Biochemist: The target is the putative nuclease HARBI1 from Trichonephila clavata: MDDCFDFFLLEDLETLESIERRSVFIPEHRNNDLDELDEDDFRRRYRFYKGTIETLVELLRTKLDSATGRNHALTAAEKVLAAVRFFAFGNRQINVGDLHSISQPSTSRAITDVARALAELRPQYIDLPQTEDQRMQISQKFYREFGFPGVYGALDCSLIKILNPGGSLAETFRCRKGFFALNVQTVSDPDLSIRNIVVRWPGSTHDSTVFDHSYLRAHVETEVPSSYHLLGDSGYPLRSYLMTPFLNPVGAGQVRYNAAHARARNVIERQYGVWKKRFSCIDTPFRCSLETAQTVIVATAVLHNLALSLGDYEDEYSLPLQQDETMVNHSQEHGGIAKRNAIVANFFN

The starting design is an 86-residue minibinder: SVEIELYEFEYDIENQDGEPGTAIVNIKITRDGEDVVVVVIVEYDVDNVSYSVLKAAAEEALREIGLDPEELGDALLIFFIRRPDQ

Backbone model:
Amino acid sequence: MDDCFDFFLLEDLETLESIERRSVFIPEHRNNDLDELDEDDFRRRYRFYKGTIETLVELLRTKLDSATGRNHALTAAEKVLAAVRFFAFGNRQINVGDLHSISQPSTSRAITDVARALAELRPQYIDLPQTEDQRMQISQKFYREFGFPGVYGALDCSLIKILNPGGSLAETFRCRKGFFALNVQTVSDPDLSIRNIVVRWPGSTHDSTVFDHSYLRAHVETEVPSSYHLLGDSGYPLRSYLMTPFLNPVGAGQVRYNAAHARARNVIERQYGVWKKRFSCIDTPFRCSLETAQTVIVATAVLHNLALSLGDYEDEYSLPLQQDETMVNHSQEHGGIAKRNAIVANFFN
Amino acid sequence: SVEIELYEFEYDIENQDGEPGTAIVNIKITRDGEDVVVVVIVEYDVDNVSYSVLKAAAEEALREIGLDPEELGDALLIFFIRRPDQ
């Protein structure tokens, strides 16, 4: 079918195709880093505690183990270690190919197999709150920590760089900043868990368009009680389900609303910071097919949430703020205006 | 002119472990011309209370003031825990 990226992860596809020959038996030094490195060295190399990786191997074992029994076949653990190292460092292949004499096609295949297996776990690890108790708990945590009531999640998009994809639609992937990208939407809860992800949009697409055409928008508009809302920056339209800041606040109440809104929405910036710090592969341009880039982005989001669930935290740092798209003339909905005014009157005056 | 109505009710509740607590329901109705905004704040003092228990308190408070409990779906509904160690 179609995933030519299996060979593009590591280098020139045509070169890899020319290397396909009869199997040569080579004595290999098997990757035993789970056994041989101490926890500090392991975490520096893989960006995870050993226990996290051991859990991941068991989750993926049945999808990854080879039935062939050949001497060259990588085990599930070896495949996971190769993939996690790629996710953490991206194009820094020197430590894998040079040190272990592992062929690049075997490593590339391991990375894509793990990425697909992880992406298949998306429904189990990336979901919106399923019960009213879960929604209540999220909104109470936002209120307790930041003073903003009714928050269901913080929403934004992040541009993830790709190479020029080629073809007649290539220019649709060029973003406002001039580089080729995917425009990726996420929703963060207060624990920095990714609750929603949309990866199908080219980099020229405005954040509000990505949201308007998402399942997320339809869901929050029609299936979530009206007391809940997402937080978005001024690049989004004000809606009863999407609270945005005042562009020109009038009076202390609107100023306090904006301050609490900024504090609460900052969880999405922190989520991007942690996610991109742990996974340098999404913070450098992808050199693969769009489909494979999208698969890896989802895989890293699943890993992000898995790590959080196991208490395997990454250091936070601030990313540069994305510019608001304030020059877009959004129509404001009467219900959104009324709700925002009620929030100010009852919580910020 | 803007009209504001304020109501406060107190209810006994239990958490999911059977521990007793109190929910205080505050209702603020703001009428500005044809625009009506209902804000319902449920403050409670025991951990581990289900949504359904707190919602039932809010619905009963709406009944006390003569409103249809289904109007809670259109209200701005906020739950706030006040720790009993205060």

Where is the site?

Structural biologist: It spans helical target residues from Glu132 to Tyr143 and His334 to Phe347, plus loops around Pro149 and Ser227. Residues numbered above 86 are always the target's. Every structure and outcome here is a model's prediction, not an experimental result.

Biochemist: Call the best design so far the parent. Does it bind better with Tyr51→Ile?

Structural biologist: No, it is predicted to bind worse. Tyr51, on the binder's helix, lies against target Glu132, Asp133 and Met136, with a backbone hydrogen bond to Asp133. The mutant has no reliable placement, perhaps because isoleucine cannot cover that patch.

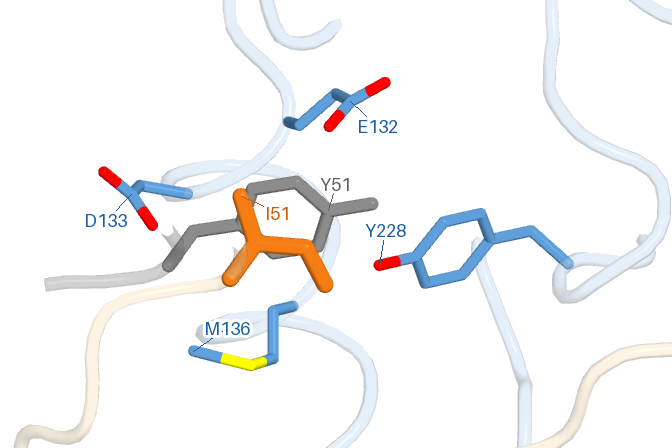
Tyr51→Ile, with the old side chain gray, the new one orange, and target Glu132, Asp133, Met136 and Tyr228 blue. In every panel, a dashed line is a polar contact in that particular model; only those that persist from model to model count as bonds in the text.

Biochemist: True or false: Tyr44→Leu makes it a weaker binder.

Structural biologist: False; predicted binding barely shifts. The binder's third strand loses its hydrogen bond to target Gln140, and the pose moves, costing binder Leu76 and Ile78 their packing. Why that matters so little is unclear. Tyr44 stays.

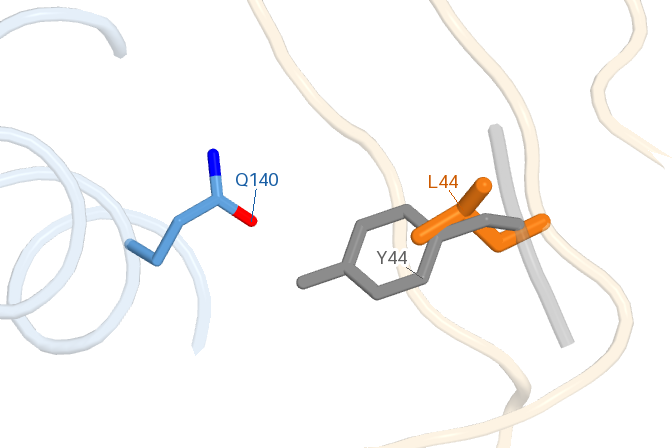
Tyr44→Leu beside target Gln140.

Biochemist: How does Leu54→Tyr/Asp74→Tyr/Phe80→Leu affect recognition of the target?

Structural biologist: Predicted recognition improves, and this becomes the parent. Position 54 still meets target Met136, and loop position 74 still only grazes Ser226. Position 80, on the fourth strand, trades Tyr143 for Met136 and a backbone hydrogen bond to Gln140.

The pose shifts: binder Leu76 and Ile78 exchange their packing for backbone hydrogen bonds to Ser226 and Ser227, and Leu77 reaches Lys339. The strand may sit better, but no single change can take the credit.

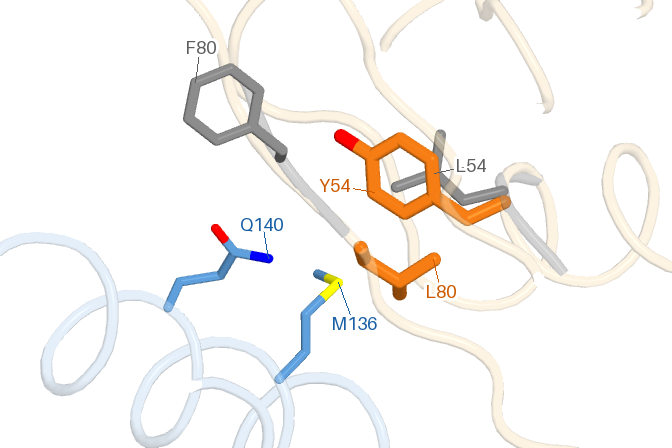
Phe80→Leu and Leu54→Tyr near target Met136 and Gln140, with the old binder laid onto the new pose.

Biochemist: Rate Tyr51→Phe as a change to binding.

Structural biologist: Harmful, the model predicts. Phenylalanine keeps the same packing and backbone hydrogen bond, so the contacts don't explain it. Tyrosine's hydroxyl may suit the acidic surroundings.

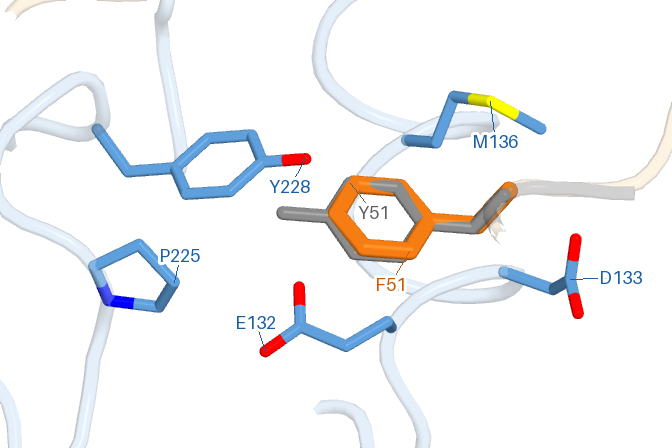
Tyr51→Phe among target Glu132, Asp133, Met136, Pro225 and Tyr228.

Biochemist: Suppose someone swaps in Leu77→Thr. Is that an upgrade?

Structural biologist: No, a large predicted downgrade. Binder Leu77 rests against target Lys339, and the mutant finds no dependable pose. Threonine may be too short and polar to cover lysine's hydrocarbon stem.

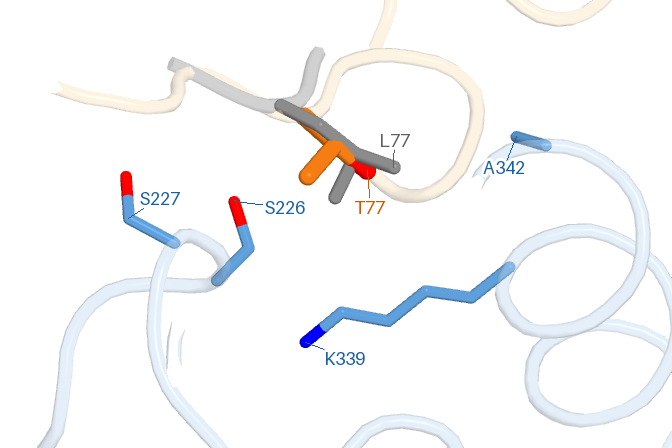
Leu77→Thr near target Ser226, Ser227, Lys339 and Ala342.

Biochemist: What's Leu77→Phe likely to do to binding?

Structural biologist: Likely nothing, by the prediction. The ring keeps target Lys339 and adds Ala338 without evident benefit, so leucine stays.

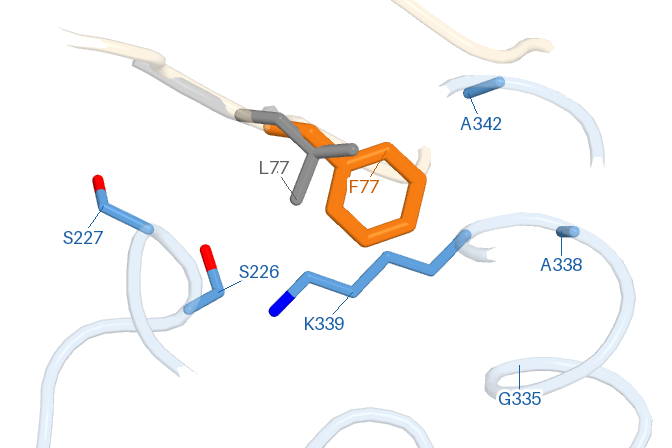
Leu77→Phe near target Gly335, Ala338, Lys339 and Ala342.

Biochemist: Does it bind better with Val37→Ser/Ile41→Val/Leu77→Lys?

Structural biologist: No, modelled binding is far worse, with no trustworthy pose. In the parent, Val37 brushes target Ala338 and Ala342, Ile41 meets Phe347, and Leu77 meets Lys339. Like charges could repel at 77, and the other changes remove nonpolar surface, but their effects cannot be separated.

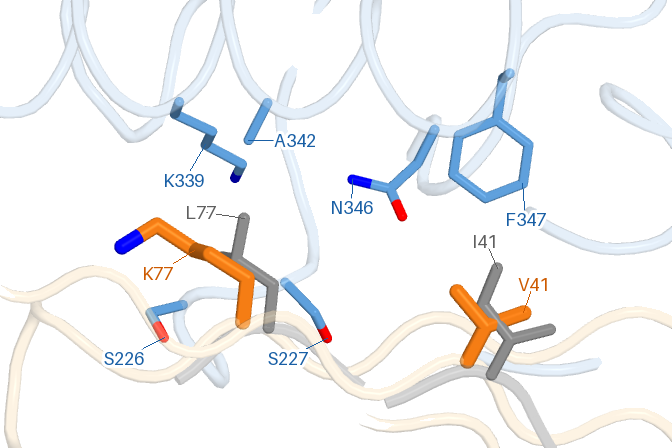
Leu77→Lys and Ile41→Val near target Lys339, Ala342, Asn346 and Phe347.

Biochemist: True or false: Leu80→Asn weakens binding.

Structural biologist: False; computed binding hardly moves. Asparagine still touches target Met136, and both contacts and hydrogen-bonds to Gln140, while binder Tyr51 loses Met136. A polar side chain seems tolerable here, though the parent keeps Leu80.

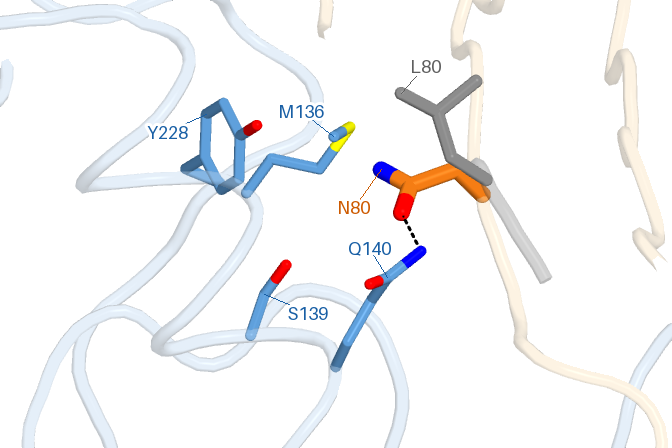
Leu80→Asn among target Met136, Ser139, Gln140 and Tyr228.

Biochemist: Help me understand the effect of Ile78→Arg on recognition.

Structural biologist: Predicted recognition suffers badly. Binder Ile78 makes a backbone hydrogen bond to target Ser227, and the mutant cannot be placed with confidence. Arginine could make that bond too, so its length or charge is the likelier problem.

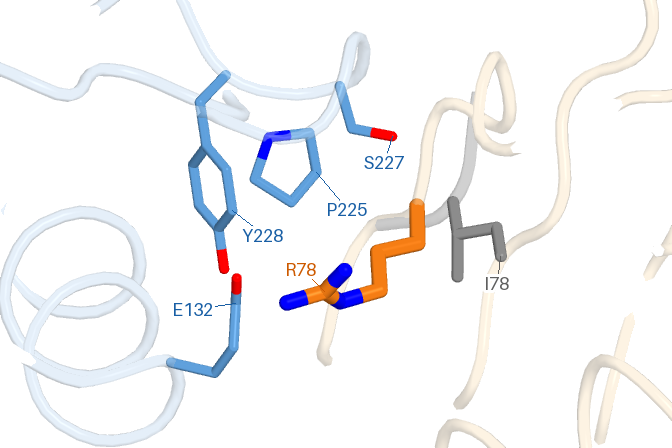
Ile78→Arg laid onto the parent's pose, near target Glu132, Pro225, Ser227 and Tyr228.

Biochemist: How would you rate Ala57→Leu?

Structural biologist: Beneficial to predicted binding, and it becomes the parent. Neither residue at this binder helix position touches the target steadily, though binder Arg82 now leans on target Gln140. Leucine might act through the binder's own packing, but the contacts don't establish that.

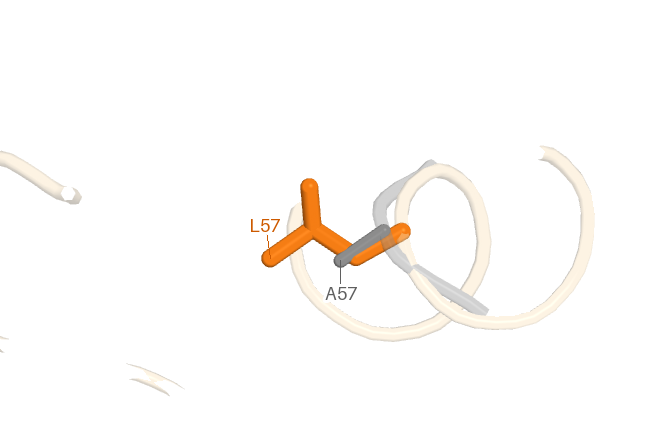
Ala57→Leu, with no target residue close enough to draw.

Biochemist: Suppose Ile81→Leu goes in. Would that be an upgrade?

Structural biologist: No, a steep downgrade in the model. Ile81, on the binder's fourth strand, nestles against target Tyr143 and Phe347, whereas leucine yields no convincing pose. The two are isomers, which suggests that branching matters, for fitting those rings or for holding the strand's shape.

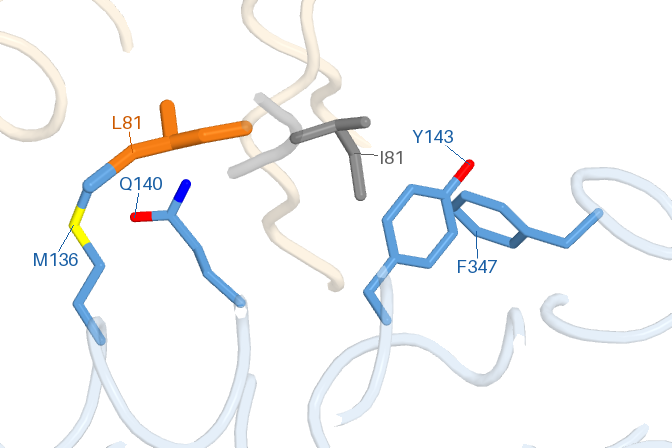
Ile81→Leu near target Met136, Gln140, Tyr143 and Phe347.

Biochemist: What's Leu77→Thr likely to do in this newer parent?

Structural biologist: Greatly diminish predicted binding. Threonine does touch target Lys339 here, but binder Leu76 loses its backbone bond to Ser226, and Tyr51 lets go of Asp133. New contacts, Tyr51 with target Pro225 and Phe79 with Ile343, apparently don't compensate.

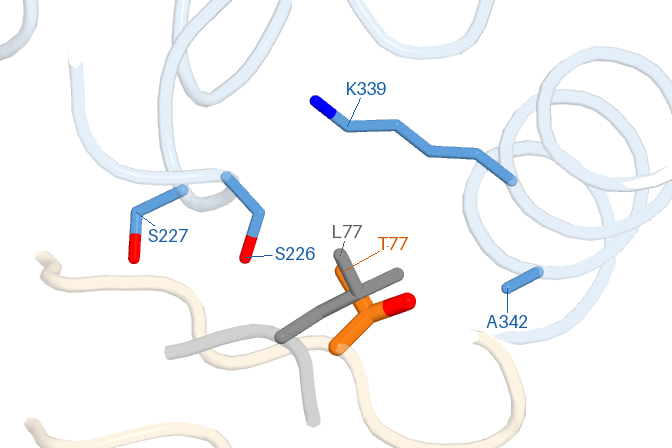
Leu77→Thr beside target Ser226, Ser227, Lys339 and Ala342.

Biochemist: Does it bind better with the reversal Tyr54→Leu?

Structural biologist: Yes, predicted binding is better, making this the parent. Either residue contacts target Met136. Binder Leu80 regains a backbone hydrogen bond to Gln140, while Arg82 stops pressing against that residue. So Tyr54 may be just a passenger in the earlier successful triple change.

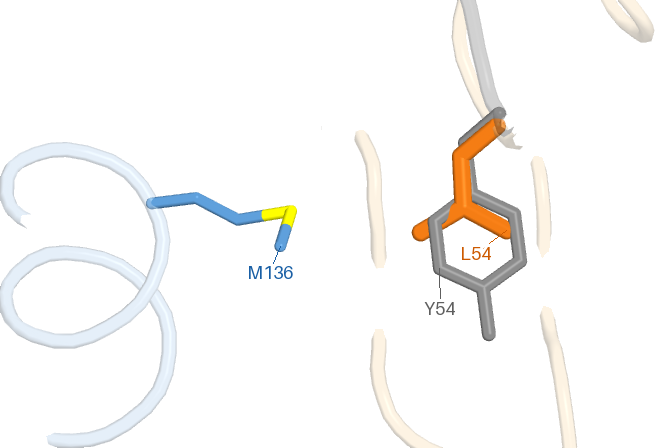
Tyr54→Leu beside target Met136.

Biochemist: True or false: Val39→Ile makes it a weaker binder.

Structural biologist: True, it is expected to weaken. This position on the binder's third strand keeps target Asn346 and adds Ala342. The extra methyl group might crowd the helix, though the contacts show no loss.

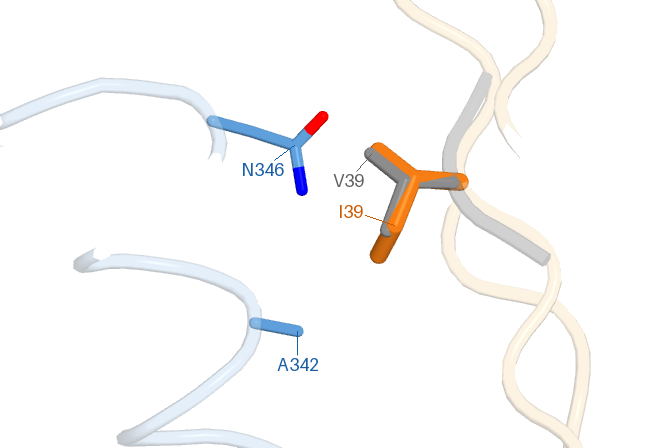
Val39→Ile beside target Ala342 and Asn346.

Biochemist: I wonder how Leu77→Phe affects recognition in the current parent.

Structural biologist: Predicted recognition suffers. Phe77 leaves target Lys339 for a backbone hydrogen bond to Ser227, and the pose shifts. Binder Leu76 and Ile78 lose their backbone bonds, lying instead against Lys339 and against Pro149 and Phe347, respectively, while Phe79 loses Pro149. A change that is neutral in one parent seems to displace the strand in another.

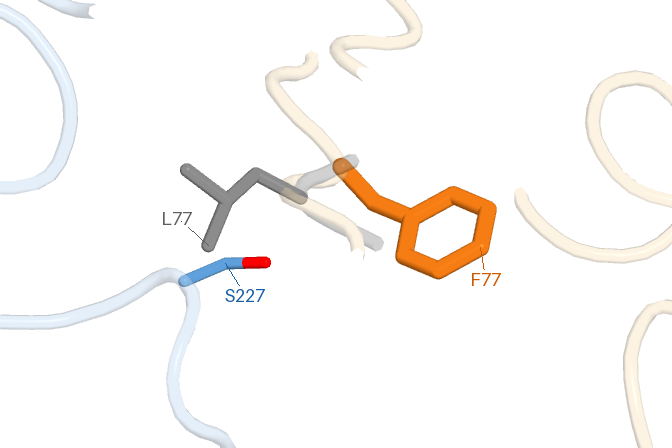
Leu77→Phe near target Ser227, with the old binder laid onto the new pose.

Biochemist: Which design is best overall?

Structural biologist: The one carrying Ala57→Leu/Asp74→Tyr/Phe80→Leu, predicted to bind far better than the start, with a confidently modelled interface: SVEIELYEFEYDIENQDGEPGTAIVNIKITRDGEDVVVVVIVEYDVDNVSYSVLKALAEEALREIGLDPEELGYALLIFLIRRPDQ

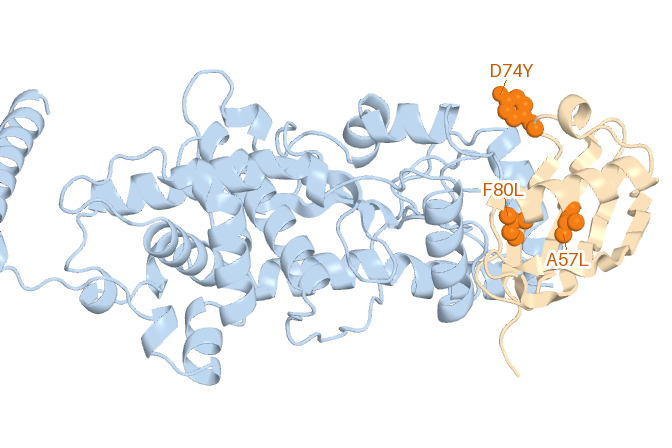
The final complex, target pale blue and binder pale orange, with Leu57, Tyr74 and Leu80 as orange spheres.

Biochemist: What does this target want from a binder?

Structural biologist: The predictions favor a strand, binder residues 76 to 82, making backbone hydrogen bonds to target Ser226, Ser227 and Gln140. Its nonpolar side chains supply packing: Leu77 against Lys339, Phe79 against Pro149, Gly150, Ser227 and Phe347, and Ile81 against Tyr143 and Phe347. Position 80 accepts leucine or asparagine.

On the binder's helix, they favor Tyr51 with its hydroxyl, Leu54 beside target Met136, and Leu57 away from the interface. On the third strand, compact Val39 meets Asn346 and Ile41 meets Phe347, while Tyr44's hydrogen bond looks dispensable.

They argue against threonine or phenylalanine at 77, arginine at 78, and even conservative changes at 39, 51 and 81.